# Side-chain choices in a minibinder for a bacterial epimerase/dehydratase

The starting design is a 64-residue minibinder that lays two helices against a bacterial NAD-dependent epimerase/dehydratase domain-containing protein.

Target sequence: MSATAIVIGATGLVGAALTDRLAEAPHIEKIITLTRRPAPHASAKVENRVADFARLEDYGELFRGRWLFSCLGTTRRQAGSIEAQRQVDLIMQQQAAELGARGGISHYLLVSSSGASAQSSNPYLKMKGELEEVVRALPYERISIFRPSLLLGERNHLRLGEKLGSWILPLLCTLPGLRRFRPIRGDQVAEKMVQVSTTPGPALEFFSLDEVFPDKNVPS

Starting binder: DKTLENLINAIISFTIAASLLAEAKGKGEDDEDLEDQYDHARDFLFGAIKDFLKDNFGIDVPDQ

Backbone model:
């Protein structure tokens, strides 16, 4: 398989940071970002393709390479309701995963959520859990699922340290059972995903909560 | 207990997301990422409460 990475959700907190990191990674020759609106990138490695996500099957030729990074997020302002947008985004991720498997992509990497379960009473977490079950059944050689806790951008993570650093962060960082629930930045999730994409691993793996934080000394 | 773990996670996440959003709004800032994260954290908290009550006490909390 060519050293091509396909990224969906490339404009979100994780996906934007991921695309930047992949563009700098020597093991990546080409990056295809599929977006609903134009999202150009400065790197010559990045080919942005605007796609109609309601007709994703028309773009099956783009789902070829070694990695598919699925980082699609939900926003209510695009759909008029958060629930409607969440369902559309989850269906699109399932369709993309199926196209990637059909196209022979070997490694599928998914940003899910902590608490994702097909048995959840929360409809969003249930859909995330059902998505995880569907992609696990697809014939990828390797599937890596990342379940972060609260996901913040760099600005809001810094604000957290400034506003809440005197009481909640020391509490989270010093009490043994609570540290794993600390918020994570989108760029940290992206770094972990790149590390996993470059190192050997099992056919199916999950990273939950503090396991989503990148390793400091991963060889490249 | 997975439902307890989820509940603790949801409480912490909601507290942080709500606090950050309130600060941004008090300064007159419009931050779509914080609004989305607050909505997600609120929905996660309600679901975690429902799962916890159902699994540990047999209580079915109706949707609102």
């Amino acid at each position: 398989m060519s050293a091509t990475a396909i990224v969906i959700g490339a404009t979100g907190l994780v996906g934007a940071a991921l695309t930047d990191r992949l563009a700098e990674a020597p093991h990546i020759e080409k990056i295809i970002t599929l977006t609903r609106r134009p999202a150009p990138h400065a790197s010559a490695k990045v080919e942005n393709r605007v796609a109609d996500f309601a007709r994703l099957e028309d773009y099956g030729e783009l789902f070829r390479g070694r990695w598919l990074f699925s980082c699609l997020g939900t926003t209510r302002r695009q759909a008029g309701s958060i629930e409607a947008q969440r369902q559309v985004d989850l269906i699109m991720q399932q369709q993309a995963a199926e196209l990637g498997a059909r196209g022979g992509i070997s490694h599928y990497l998914l940003v899910s959520s902590s608490g994702a379960s097909a048995q959840s009473s929360n409809p969003y977490l249930k859909m995330k859990g059902e998505l995880e079950e569907v992609v696990r059944a697809l014939p990828y050689e390797r599937i890596s699922i990342f379940r972060p806790s609260l996901l913040l951008g760099e600005r809001n993570h810094l604000r957290l340290g400034e506003k809440l650093g005197s009481w909640i962060l020391p509490l989270l960082c010093t009490l043994p059972g609570l540290r794993r629930f600390r918020p994570i930045r989108g760029d940290q999730v992206a770094e972990k995903m790149v590390q996993v994409s470059t190192t050997p691993g099992p056919a199916l793996e999950f990273f939950s909560l503090d396991e989503v934080f990148p390793d400091k000394n991963v060889p490249s | 207990d997975k439902t307890l773990e989820n509940l603790i996670n949801a409480i912490i996440s909601f507290t942080i997301a709500a606090s950050l959003l309130a600060e941004a709004k008090g300064k007159g800032e419009d931050d779509e990422d914080l609004e989305d994260q607050y909505d997600h954290a609120r929905d996660f908290l309600f679901g975690a409460i429902k799962d916890f009550l159902k699994d540990n006490f047999g209580i079915d909390v109706p949707d609102q």

Binder helix 1 sets I8, I12, I16 and L20 against a largely hydrophobic target surface that includes L150, L160, L172 and F181. Helix 2 brings acidic side chains to the target's R76, R77, S120 and S121.

All structures and binding effects here are computed, and none has been checked by experiment. Each step mutates the reference, meaning the best-ranked binder so far, and mutations carry forward only when the variant replaces it.

## A41→Q

What does glutamine do in place of helix 2's A41, which has no consistent target contact?

Predicted affinity rises sharply, and this variant becomes the reference. Q41 reaches the target's L150, as does binder Q37 now. The longer side chain probably fills space that alanine leaves empty.

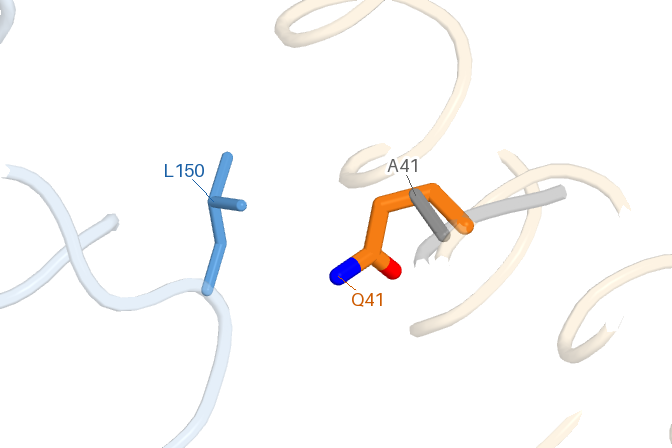
A41→Q beside target L150, with the old side chain gray, the new one orange and the target blue. In every panel, a dashed line is a polar contact in that particular model; the text counts only contacts that most of the models share.

## E23→A + D39→E

Binder E23 lies against target R159 and pairs with K163, while D39 has no steady partner. What if the first is shortened and the second lengthened?

The ranking hardly moves, so the reference stays. A23 loses touch with the target, while E39 forms a salt bridge with its R77. The changes may cancel, or both may matter little.

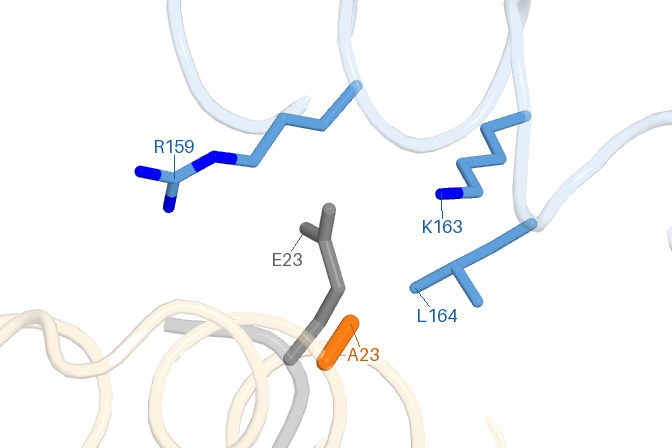
E23→A near target R159, K163 and L164.

## K27→M

Helix 1's K27 sits near the target's R159 and K163, which share its positive charge. How does neutral methionine compare?

It ranks worse and is dropped. M27 only grazes target K163. Removing an apparent repulsion brings no benefit, and the contacts do not explain the loss.

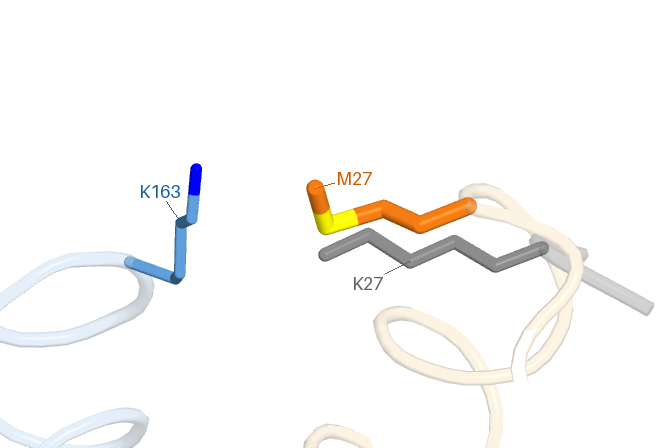
K27→M beside target K163.

## I12→Y

Can tyrosine replace helix 1's I12, which rests on the target's L172 and F181?

The mutation is expected to reduce affinity, so I12 stays. Y12 keeps both partners and adds target R182, but binder S19 leaves target L164. The bulky ring may disturb how the helix sits.

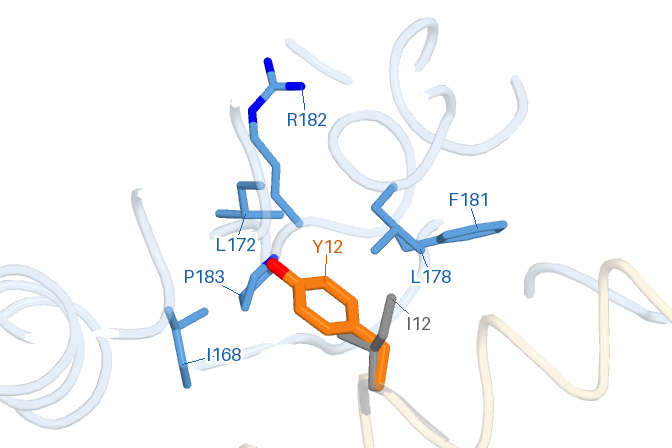
I12→Y among target residues including L172, F181 and R182.

## N9→L + Q37→M

Binder N9 hydrogen-bonds to target S114 and touches F181, while binder Q37 touches target L150 and bonds to the L151 backbone. What happens when both turn nonpolar?

The pair is predicted to strengthen binding and joins the reference. L9 nestles against the target's S149, F181 and L209, and M37 against its L150 and L152. Hydrophobic packing seems to outweigh the lost hydrogen bonds, though neither mutation can be credited alone.

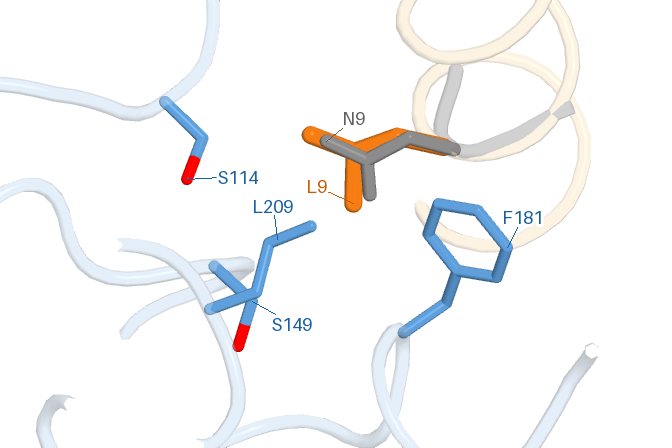
N9→L with target S114, S149, F181 and L209.

## D39→E

In this reference, helix 2's D39 forms a salt bridge with target R77. Does a longer acid make a difference?

Predicted affinity holds level, and D39 stays. E39 makes the same bridge, so the extra reach appears unnecessary.

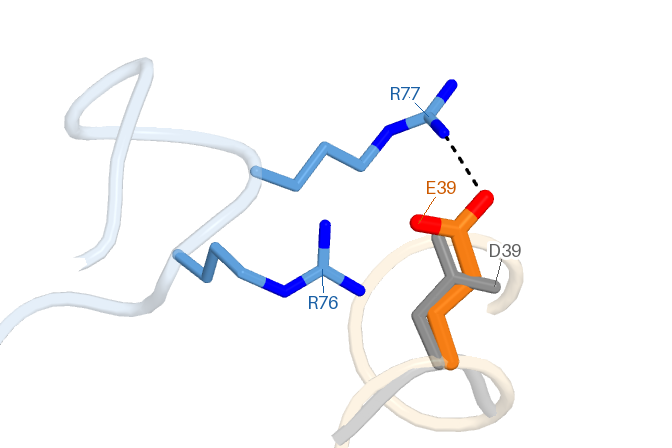
D39→E near target R76 and R77.

## E5→W + I16→L

On helix 1, E5 pairs with target R180 and touches F181, while I16 fits against the target's L150, L160 and P183. How do tryptophan and leucine fare?

The variant ranks far worse and is set aside. It cannot be placed reliably on the target, so its contacts are unknown. The lost charge, added bulk or altered branching could each be responsible.

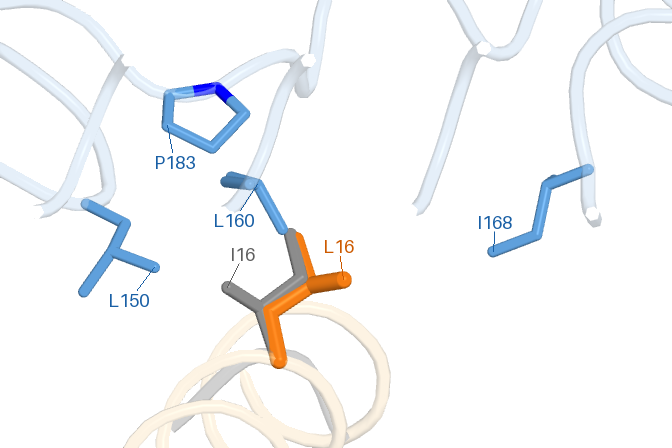
I16→L with target L150, L160, I168 and P183.

## I16→W

What if binder I16 alone changes, presenting tryptophan to the target's L150, L160 and P183?

Predicted affinity falls, leaving the reference unchanged. W16 additionally reaches the target's L164, F181 and R182, but binder L9, I12 and S19 lose their respective contacts with target S149, L172 and L164. The large ring apparently gains packing at its neighbors' expense.

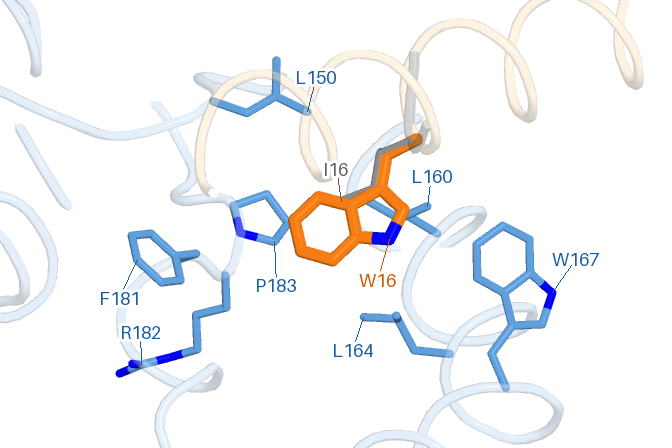
I16→W among target residues including L150, L160, L164 and F181.

## L20→Q + D51→H

Binder L20 leans on target R159, L160 and L164, and binder D51 hydrogen-bonds to target S120 and S121. What follows from glutamine and histidine here?

The pair is predicted to weaken binding greatly and is discarded. No dependable bound arrangement emerges. Polarity in a hydrophobic patch and disrupted serine bonds are both plausible causes, which this step cannot separate.

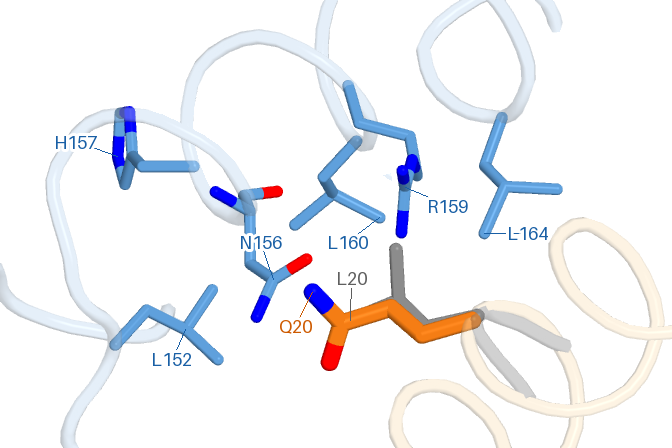
L20→Q, laid onto the earlier design's pose, near target R159, L160 and L164.

## S19→T

Helix 1's S19 touches target L164. Does threonine's extra methyl group matter?

The variant ranks about the same and is not kept. T19 meets the same leucine, and a new salt bridge between binder D31 and target R159 brings no evident gain.

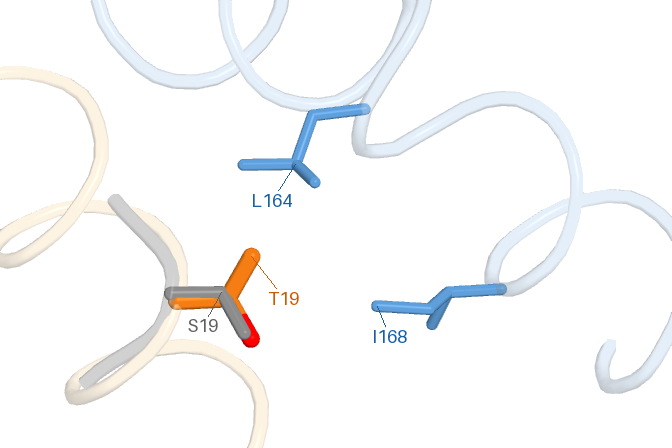
S19→T beside target L164 and I168.

## E29→T + E35→M

E29, in the binder's loop, pairs with target R159, while helix 2's E35 only brushes target R77. What comes of removing both charges?

Expected affinity is essentially unchanged, and so is the reference. T29 has no lasting contact, and M35 lies along target R77. Binder D31 takes over the bridge to R159, which may compensate.

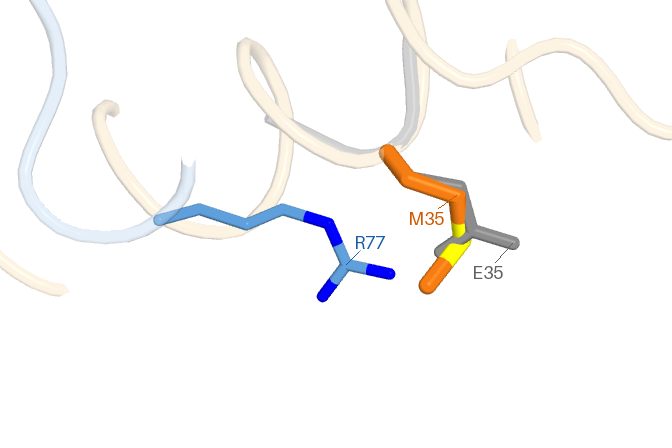
E35→M beside target R77.

## I8→F + L34→P

Binder I8 contacts target F181, and binder L34 contacts target N156. How does the design respond to phenylalanine and proline?

It ranks worse, and neither mutation is retained. F8 still meets F181, while P34 merely skims the target's N156 and R159. Proline lacks a backbone amide hydrogen and may unsettle helix 2, but its effect is not isolated.

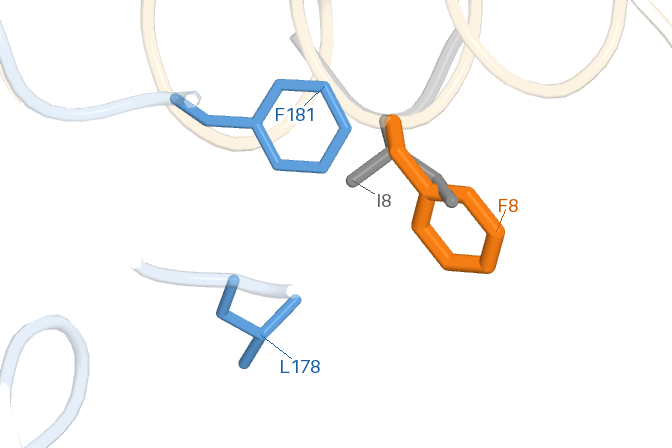
I8→F near target L178 and F181.

## F44→L

Helix 2's F44 rests on target L125. What does a smaller, nonaromatic side chain do there?

Leucine is expected to enhance affinity and enters the reference. L44 touches both N122 and L125 of the target, suggesting that it fits this spot more comfortably than a rigid ring.

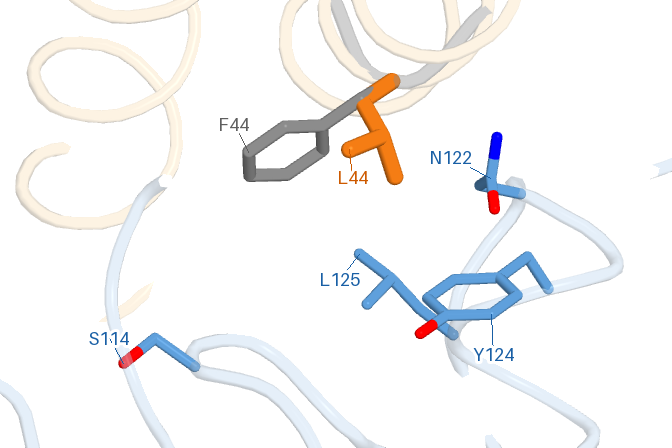
F44→L with target S114, N122, Y124 and L125.

## M37→Y + D43→T

Binder M37 lies on target L150 and L152, while binder D43 pairs with target R76 and makes a backbone hydrogen bond with N122. Can tyrosine and threonine take their places?

Predicted affinity falls steeply, so the reference stands. Y37 adds contact with target L151, and T43 keeps the backbone bond but loses the salt bridge. Crowding by the ring, the missing charge or both may be to blame.

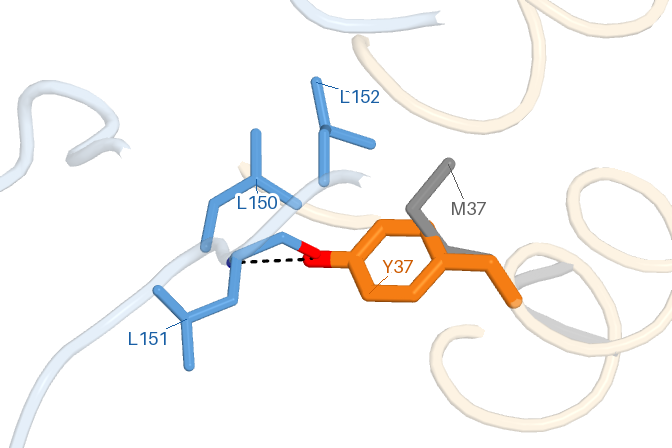
M37→Y against target L150, L151 and L152.

## D51→Y

Binder D51 hydrogen-bonds to target S121, including its backbone. How does tyrosine compare?

It is predicted to weaken binding and is left out. Y51 scarcely reaches S121, and binder K50 loses contact with it too. A compact carboxylate probably suits these hydrogen-bond donors better.

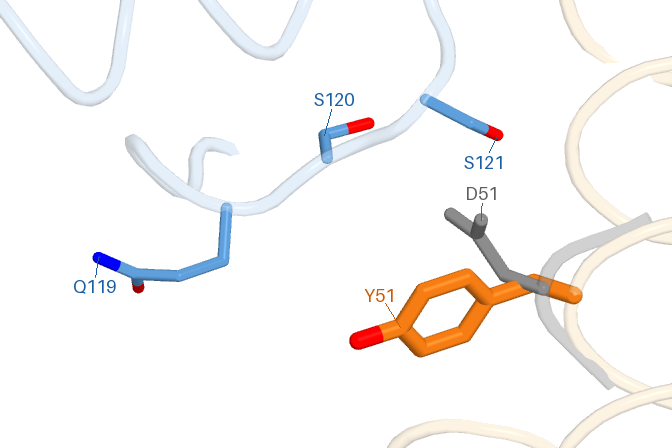
D51→Y near target Q119, S120 and S121.

## L44→Y

With binder L44 against target N122 and L125, what does a hydroxyl-bearing ring do?

The variant ranks worse, so leucine remains. Y44 keeps L125 but loses N122. Both aromatic residues tried here trail leucine, which suggests a preference for a smaller aliphatic side chain.

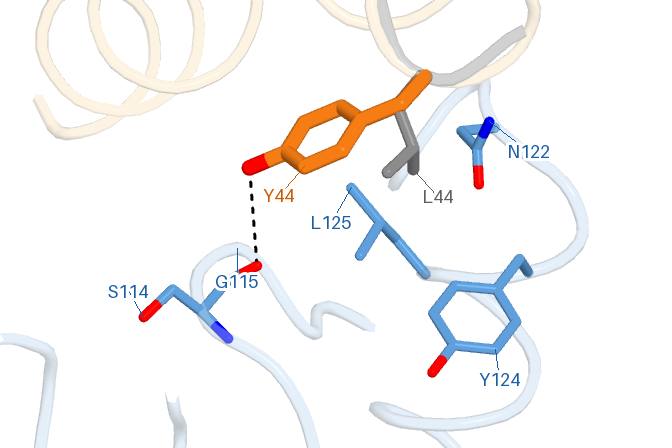
L44→Y among target residues including N122, Y124 and L125.

## D39→L

What happens when leucine replaces binder D39, the salt-bridge partner of target R77?

Predicted affinity barely changes, and the reference is retained. L39 makes no regular target contact, and binder D36 loses its hydrogen bond to target Q78. The bridge from position 39 therefore seems dispensable.

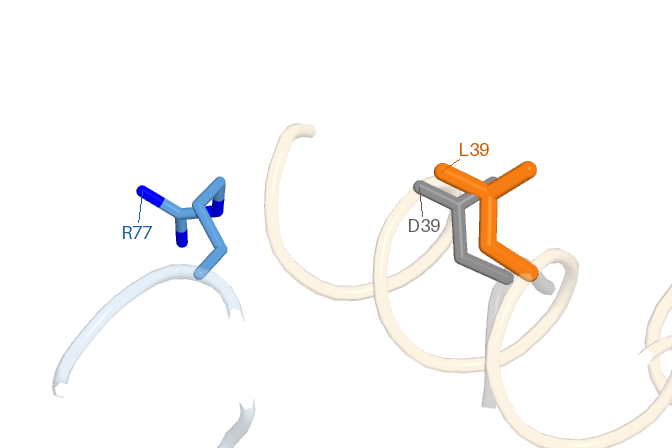
D39→L beside target R77.

## N6→Y

Helix 1's N6 only just reaches target G115. Does a larger side chain alter the ranking?

Tyrosine ranks about level and is not adopted. Y6 spreads over the target's S114, G115 and L125, and binder D31 pairs with target R155. The contacts leave it unclear why this yields no advantage.

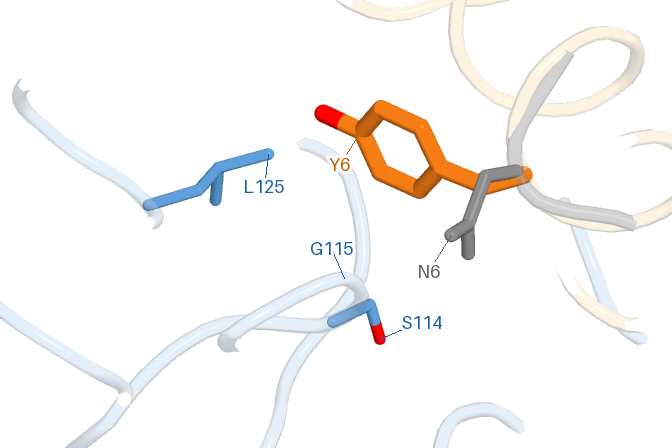
N6→Y with target S114, G115 and L125.

## The final design and what the target favors

The best design carries A41→Q + N9→L + Q37→M + F44→L. It ranks far better than the start, with a confidently predicted interface.

Final binder: DKTLENLILAIISFTIAASLLAEAKGKGEDDEDLEDMYDHQRDLLFGAIKDFLKDNFGIDVPDQ

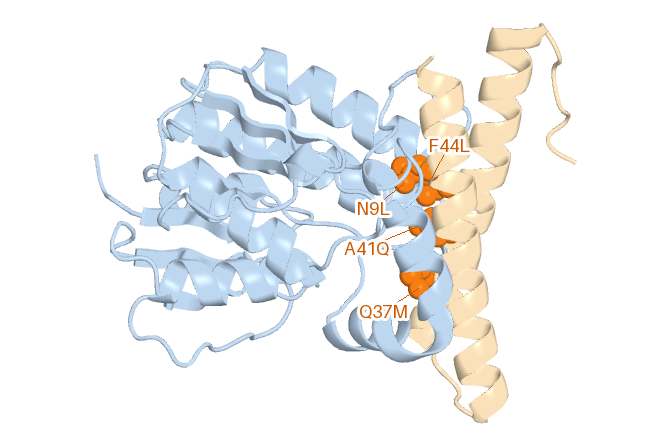
The final complex, with the target pale blue, the binder pale orange and side chains that differ from the start as orange spheres.

The predictions favor medium-sized aliphatic side chains across the target's hydrophobic surface, around L150, L164 and F181. The binder supplies L9, I12, I16, L20 and M37, although positions 9, 20 and 37 are varied only in pairs. Position 41 benefits from glutamine's reach toward target L150, and position 44 from leucine beside target N122 and L125.

Around this core, the predictions favor binder D51 for hydrogen bonding to target S121. Paired mutations suggest, less firmly, keeping binder E5 and D43 opposite target R180 and R76. Binder positions 6, 19 and 39 tolerate the substitutions tried, while lysine outranks methionine at 27.

The modeled results argue against large aromatic residues at binder positions 12, 16, 44 and 51, and possibly against tyrosine at 37, glutamine at 20 and proline at 34. On this target, a side chain's fit appears to matter more than how much it touches.